User: The target is a flavodoxin-like domain-containing protein from Bacillota.

Target sequence: MFPLFALWVAYCRYLIIKEEWIVKSVIIYATKYGAAEKAANMLKEKLKGQVTMVNLTKEKVPSLEEYDNVILGGSIYVGKIQKQLTNYIKANLPELLKKRTGLFICAALNEPEKLIKELSDAFPEELANKAVAKEVFGYEFSFEKMGFIDKMMTKSIVGIKSSISSLEKETIEKFAEAMNS

Starting minibinder: ESPETRRLRRRARELNHELVVALTERGAHDMELEEEGTPESQQNLDDAKARVMDVAQQYAGTLQELAASEAAD

Structure prediction before any mutation:
């Protein structure tokens, strides 16, 4: 009786420890209105192993030593990306180049060539060339998160639409598959 | 469907695109204000907010007209 219970507990601990030893990933992102955070949450659900999310606008990044995969992402508005992300990458570039990395942006340009250029311009060339995955995850504009608190306007728009969103679920899944390989 | 319903659908698609552009430009001006903090950067953000509201109102009105036109078809 007692030996079987102890074996069950040890087996449960083994499974937990085994999961943590296989893959540890960190998603480091900057977000203005929450689009990159929503995309990062969708990505986390598709990644294997332990996944930690870090919002650069709210918290400091822990040591990268314990992570196998480092994923970096942010939203871009007319070629502008939050300095928290670009400053973090510059300060940590040598360490990031030693890691298995994935790179993403959230952007809303209709022209594929401009989106490719925004993705290319968002990250140092050395990091982009080494990255396992690089993708544009689409966009989302939540009227509430952008501070549209006019009740008449909100009632008018929310009765029909509360947001304008085109997050690329299939692209996020393919990005996760590349990271999980 | 009627020609009017088809016209309103096309207009709604155009306004959706204009709204995405306006929201993107507002995002850029929000970031400029954070970086510069000048009266000019504040004015640019206020102008961008006004453009978003103007396009959003036109979009909402067009969607209401479209719904009415679809119901009449």
């Amino acid at each position: 009786m007692f030996p079987l219970f102890a074996l069950w507990v040890a087996y449960c601990r083994y499974l937990i420890i085994k999961e943590e030893w296989i893959v540890k990933s960190v998603i480091i992102y900057a977000t203005k209105y929450g689009a990159a955070e929503k995309a990062a949450n969708m990505l986390k659900e598709k990644l294997k192993g332990q996944v930690t999310m870090v919002n650069l606008t709210k918290e400091k990044v822990p040591s990268l030593e314990e992570y196998d995969n480092v994923i970096l992402g942010g939203s871009i508005y007319v070629g502008k990306i939050q300095k928290q992300l670009t400053n973090y990458i510059k300060a940590n570039l040598p360490e990031l180049l030693k890691k298995r990395t994935g790179l993403f942006i959230c952007a809303a340009l209709n022209e594929p060539e401009k989106l490719i250029k925004e993705l290319s311009d968002a990250f140092p060339e050395e990091l982009a060339n080494k990255a396992v995955a690089k993708e544009v995850f689409g966009y989302e504009f939540s009227f509430e998160k952008m501070g549209f608190i006019d009740k008449m306007m909100t009632k008018s728009i929310v009765g029909i639409k509360s947001s304008i969103s085109s997050l690329e679920k299939e692209t996020i899944e393919k990005f996760a598959e590349a990271m999980n390989s | 469907e009627s020609p009017e319903t088809r016209r309103l659908r096309r207009r709604a698609r155009e306004l959706n695109h204009e709204l995405v552009v306006a929201l993107t430009e507002r995002g850029a001006h929000d970031m400029e204000l954070e970086e510069e903090g000048t009266p000019e950067s504040q004015q640019n953000l206020d102008d961008a907010k006004a453009r978003v509201m103007d396009v959003a109102q036109q979009y909402a009105g067009t969607l209401q007209e479209l719904a009415a036109s679809e119901a009449a078809d």

All structures and binding effects here are computed, not measured.

Binder A28, in helix 1, rests against target Y77 and V78. Is it true that A28→D would impair recognition?

Reply: True, predicted recognition is greatly impaired, and no reliable bound structure emerges. A charge probably pays too much to shed its water beside these aromatic and nonpolar side chains. The starting design remains the template, the best design so far.

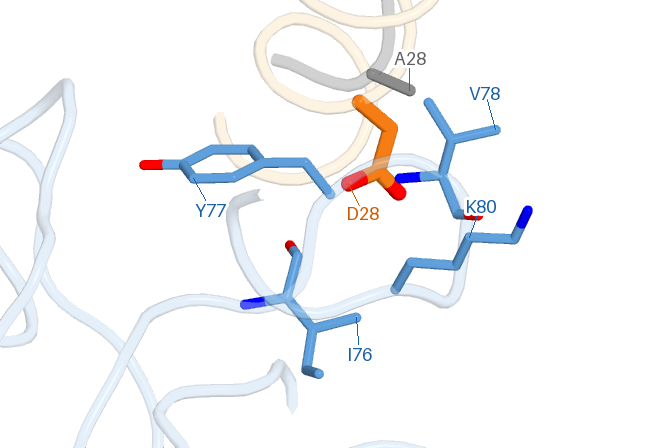
A28→D near target Y77, V78 and K80, with the old side chain gray, the new one orange and target residues blue. Dashes in these pictures mark polar contacts in a single prediction; the text counts only contacts that most of the models share.

User: What does A28→K, at the same spot, do to binding?

Reply: It sharply weakens predicted binding and leaves the binder's placement uncertain. Since both signs fare badly, this patch seems to disfavor charge itself.

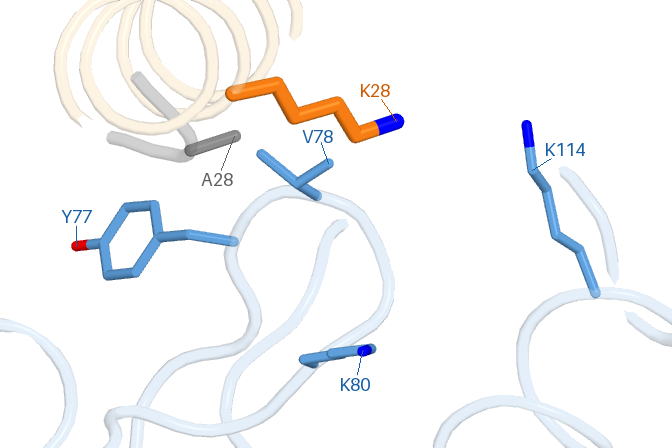
A28→K beside target Y77, V78 and K80.

User: In helix 1, L23 contacts target F141 and M146, while E25 grazes target V78. Evaluate L23→T with E25→Q: better, worse or equivalent?

Reply: A worse binder is predicted, with no dependable geometry. Short, polar threonine may cover the hydrophobic patch poorly, though the two mutations' effects can't be separated.

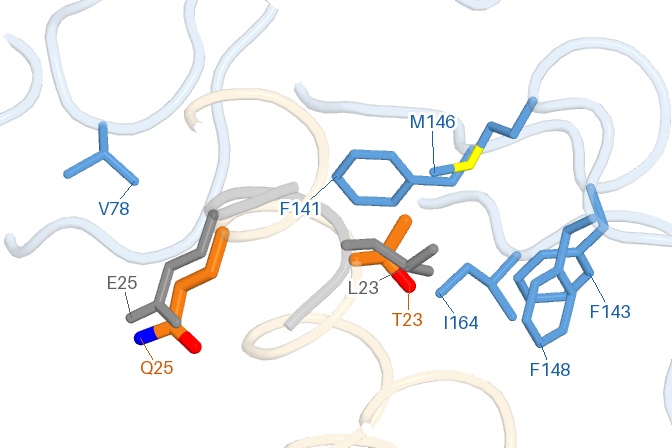
L23→T and E25→Q with target V78, F141 and M146.

User: Binder E32 forms a salt bridge with target K80, and binder E35 lies against target K83. Imagine a mutant differing only by E32→Q and E35→S. How would its affinity compare?

Reply: Its expected affinity is much lower, and its contacts are unresolved. Removing two negative charges that face lysines probably costs electrostatic attraction.

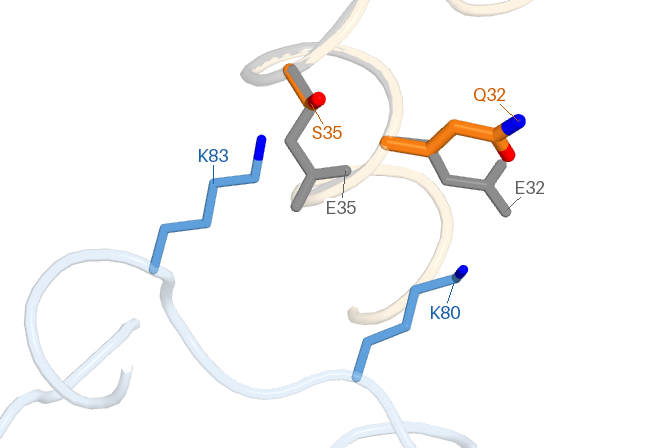
E32→Q and E35→S, overlaid on the template's pose, near target K80 and K83.

User: Binder D30 touches target K32 and hydrogen-bonds to target Y33. D30→W would impair recognition. True?

Reply: True, and severely in the prediction, which finds no convincing complex. Tryptophan lacks aspartate's charge and hydrogen-bond acceptors and is much bulkier; any of these differences could matter.

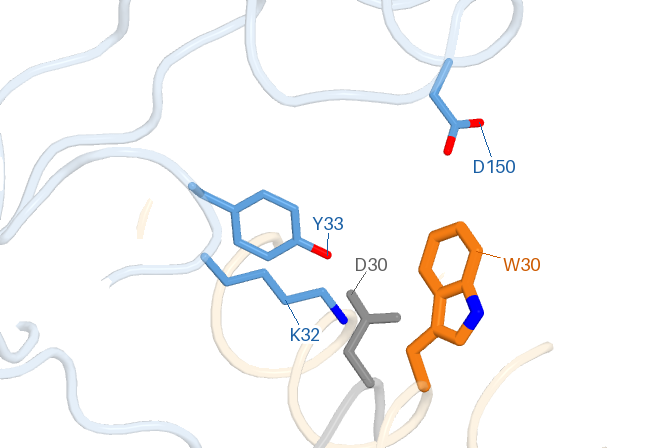
D30→W beside target K32 and Y33.

User: What do A28→S and Q64→R do to binding? The alanine meets target Y77 and V78, and the glutamine, in helix 2, brushes target I160.

Reply: They weaken predicted binding, leaving the arrangement unclear. Serine may add polarity without useful packing, but the arginine could also be responsible.

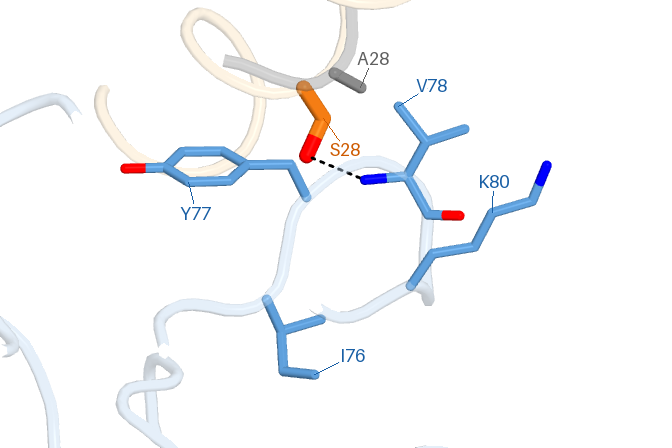
A28→S near target Y77 and V78.

User: Evaluate T24→N with A28→F. Both binder residues start out touching target Y77, and the alanine also touches target V78.

Reply: This is a better predicted binder and becomes the template. Binder N24 contacts target V78, while binder F28 spans target Y77, V78 and K80. Binder E35 also gains a salt bridge to that lysine. A ring plausibly covers this surface better than a methyl group, although neither mutation can take the credit alone.

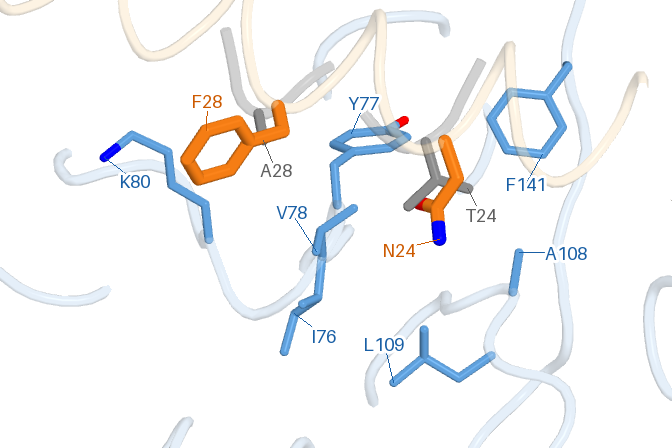
T24→N and A28→F with target Y77, V78 and K80.

User: Imagine this template with N24→Q and D30→S. The asparagine sits against target V78; the aspartate touches target K32 and hydrogen-bonds to target Y33. How would affinity compare?

Reply: Predicted affinity is far lower, with no trustworthy structure. Serine removes a charge beside the lysine and may not reach the tyrosine, while glutamine may be too long for its site.

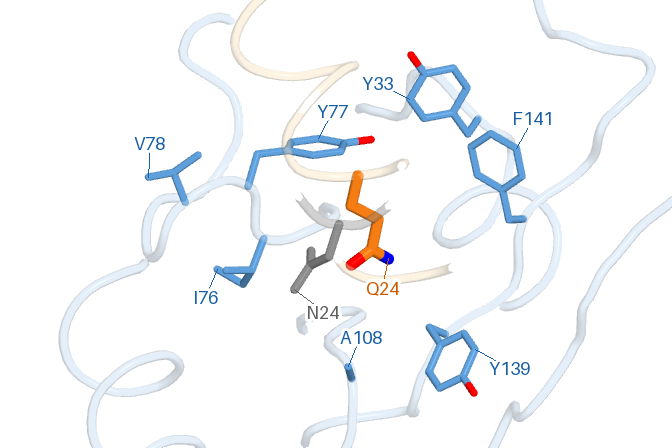
N24→Q among target Y77, V78, A108 and F141.

User: Binder L23 nestles among target F141, F143, M146 and F148, and binder E34 forms a salt bridge with target K32. Would L23→R with E34→R impair recognition?

Reply: Yes, modelled recognition suffers badly, and the binder can't be placed reliably. Two causes are plausible: one arginine brings charge into a hydrophobic cluster, and the other turns attraction to a lysine into repulsion.

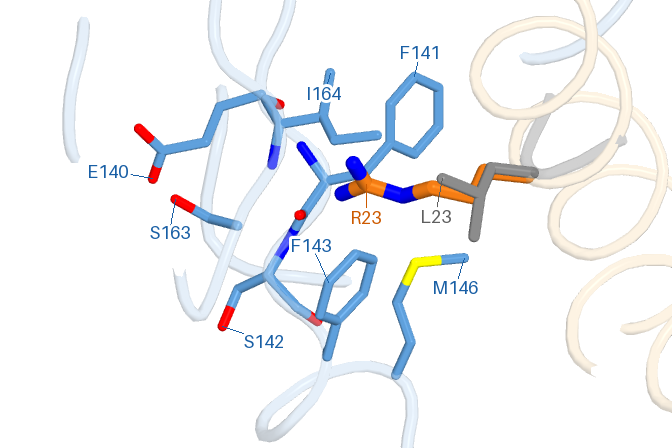
L23→R, superimposed on the template's pose, near target F141, F143 and M146.

User: N16, in helix 1, only skims target I164. What does N16→Y do to binding?

Reply: It weakens computed binding. The tyrosine settles against target I164, binder D30 gains a salt bridge to target K32, and binder A56 meets target I157, but binder N24 loses contact with target V78. The ring may shift the helix unfavorably, though the contacts don't clearly explain the decline.

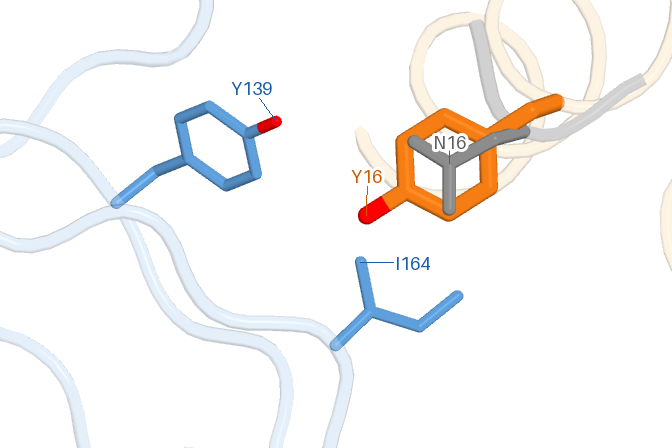
N16→Y beside target Y139 and I164.

User: Is N16→K with E34→T better, worse or equivalent? It replaces the same asparagine near target I164 and the glutamate paired with target K32.

Reply: Much worse, by prediction, and without a settled binding mode. Losing the salt bridge is a likely cause, but the added lysine may contribute.

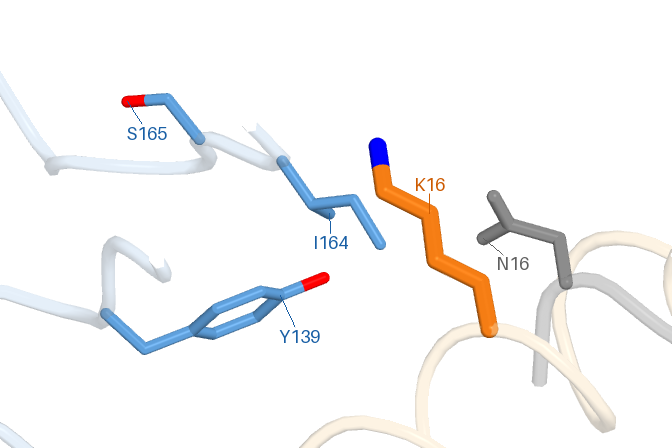
N16→K near target Y139, I164 and S165.

User: V20, in helix 1, leans on target Y139. With only V20→W, how would affinity compare?

Reply: Expected affinity is far lower. Tryptophan contacts target A108, I164 and S165 instead. Binder D30 gains a salt bridge to target K32, while binder N24 comes away from target V78. The large ring probably can't fit where valine does and disturbs nearby packing.

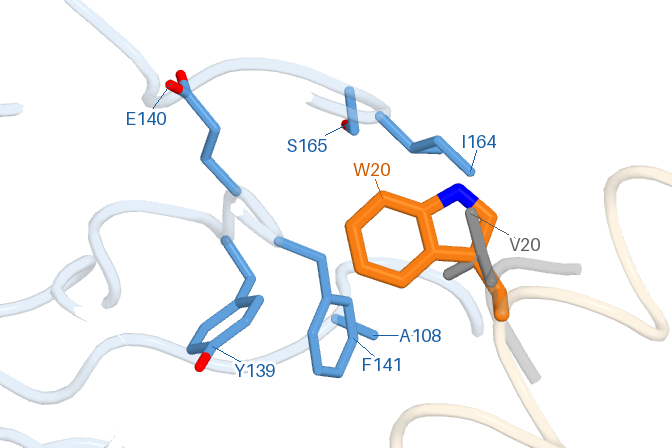
V20→W among target A108, Y139, I164 and S165.

User: E34→Q alone, changing the binder's salt-bridge partner for target K32, would impair recognition. True?

Reply: True, predicted recognition falls steeply, and the bound arrangement is uncertain. Glutamine is nearly the same size but neutral, which points to the charge as what matters. That loss could also account for the mutant carrying E34→T.

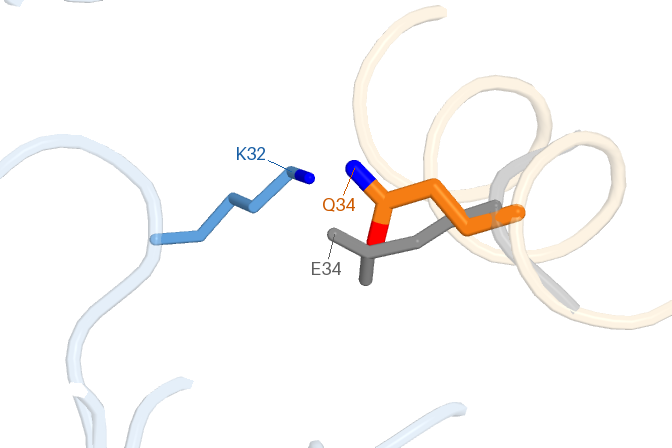
E34→Q, laid over the template's pose, beside target K32.

User: What does N24→S do to binding, given that the asparagine contacts target V78?

Reply: It weakens modelled binding. Serine makes only glancing contact with target Y77, V78, A108 and F141, so it seems too short to fill this space.

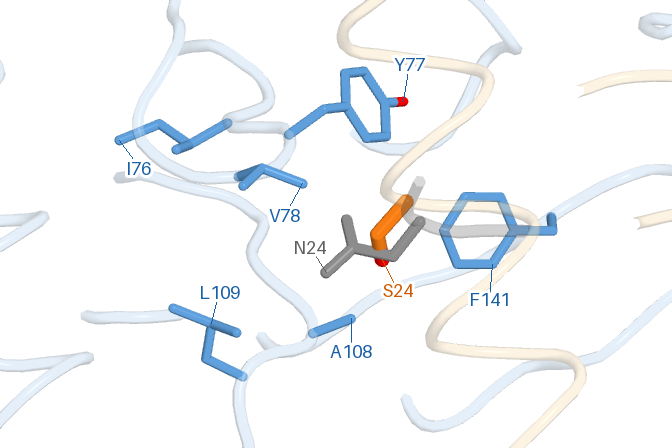
N24→S with target Y77, V78, A108 and F141.

User: H17, in helix 1, has only faint contact with target N110 in the template. How do you rate H17→N?

Reply: It is a better binder in the prediction, so the mutation joins the template. The asparagine has no persistent contact with the target, leaving the gain unexplained.

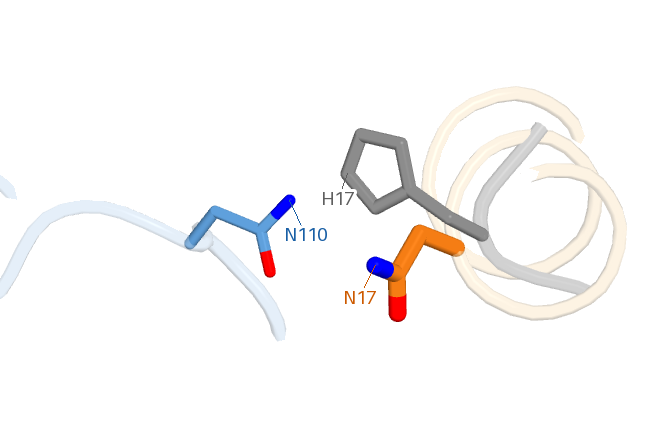
H17→N near target N110.

User: Imagine adding E25→R and M53→E. The glutamate grazes target V78, and the methionine, in helix 2, touches target M152. How would affinity compare?

Reply: Predicted affinity is comparable, and the template stays as it is. Binder R25 still only brushes target V78, while binder E53 lies against target K151. Both sites may be peripheral enough to accept these charges, or their effects may cancel.

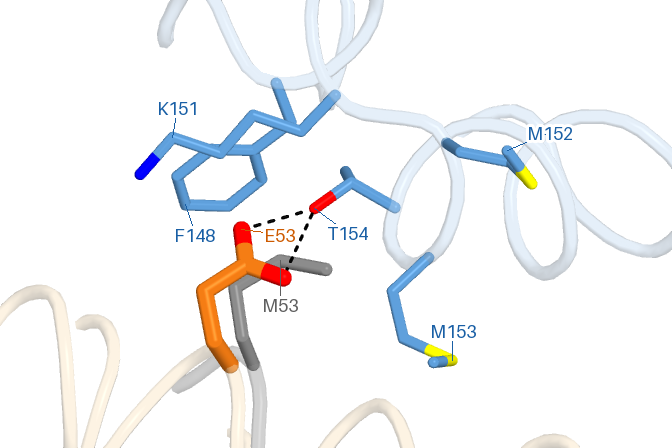
M53→E near target F148, K151 and M152.

User: Binder R26 hydrogen-bonds to the backbone of target M146 and touches both it and target F148. Binder F28 covers target Y77, V78 and K80. R26→F with F28→H would impair recognition. True?

Reply: Not true; predicted recognition improves, and both mutations enter the template. Binder F26 gives up the hydrogen bond but still contacts target M146 and F148. Binder H28 keeps the former ring's contacts and adds hydrogen bonds to the backbone of target Y77 and V78. Elsewhere, binder D30 gains a salt bridge to target K32, binder K49 meets target F148, and binder A60 leaves target S156.

Phenylalanine plausibly suits its nonpolar neighbors, while histidine can combine ring packing with hydrogen bonding without carrying a charge. Their separate contributions are unknown.

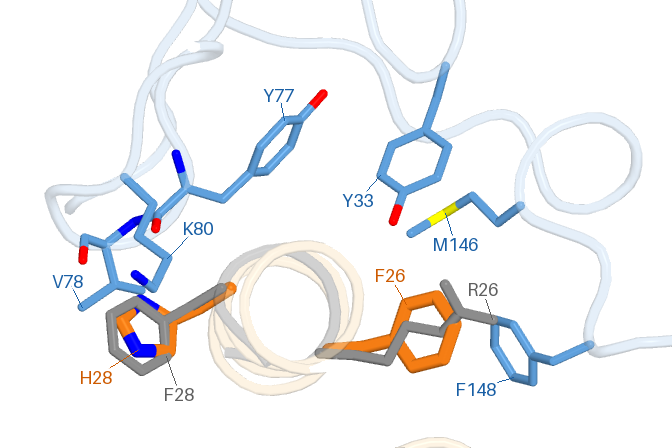
R26→F and F28→H with target Y77, V78, K80, M146 and F148.

User: Which design is best overall?

Reply: The one carrying H17→N, T24→N, R26→F and A28→H relative to the start. It is predicted to bind far better than the starting design, and its interface is modelled with confidence.

Final sequence: ESPETRRLRRRARELNNELVVALNEFGHHDMELEEEGTPESQQNLDDAKARVMDVAQQYAGTLQELAASEAAD

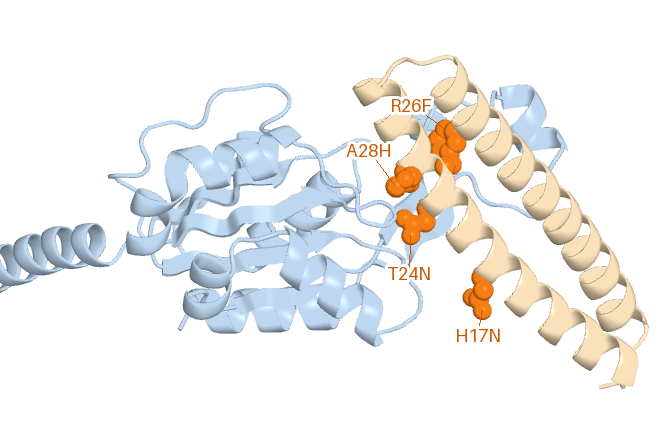
The final complex, with the target pale blue, the binder pale orange and side chains that differ from the start as orange spheres.

User: What does this target want from a binder?

Reply: The predictions favor a helix 1 that combines hydrophobic packing with an acidic stretch. For packing, they favor compact V20 against target Y139, L19 against target I164, and nonpolar L23 and F26 on the cluster formed by target F141, F143, M146 and F148. Helix 2 adds support, with K49, V52 and M53 on target F148, and Y59 and A60 around target I160.

Near target V78, they favor a mid-sized asparagine at binder position 24 and a ring at 28, with histidine able to bond to the target backbone. Beyond that, binder D30 and E34 pair with target K32, binder E32 and E35 face target K80, and binder M31 touches both lysines. The case for negative charge is clearest at 34. Asparagine is also preferred over histidine at 17, for no evident structural reason.

On the binder, the predictions disfavor neutralizing the acidic stretch, placing aspartate or lysine at 28, shrinking 24 to serine, and putting large aromatics at 16, 20 or 30. Polar or charged residues at 23 also look unfavorable, though that evidence comes only from paired mutations.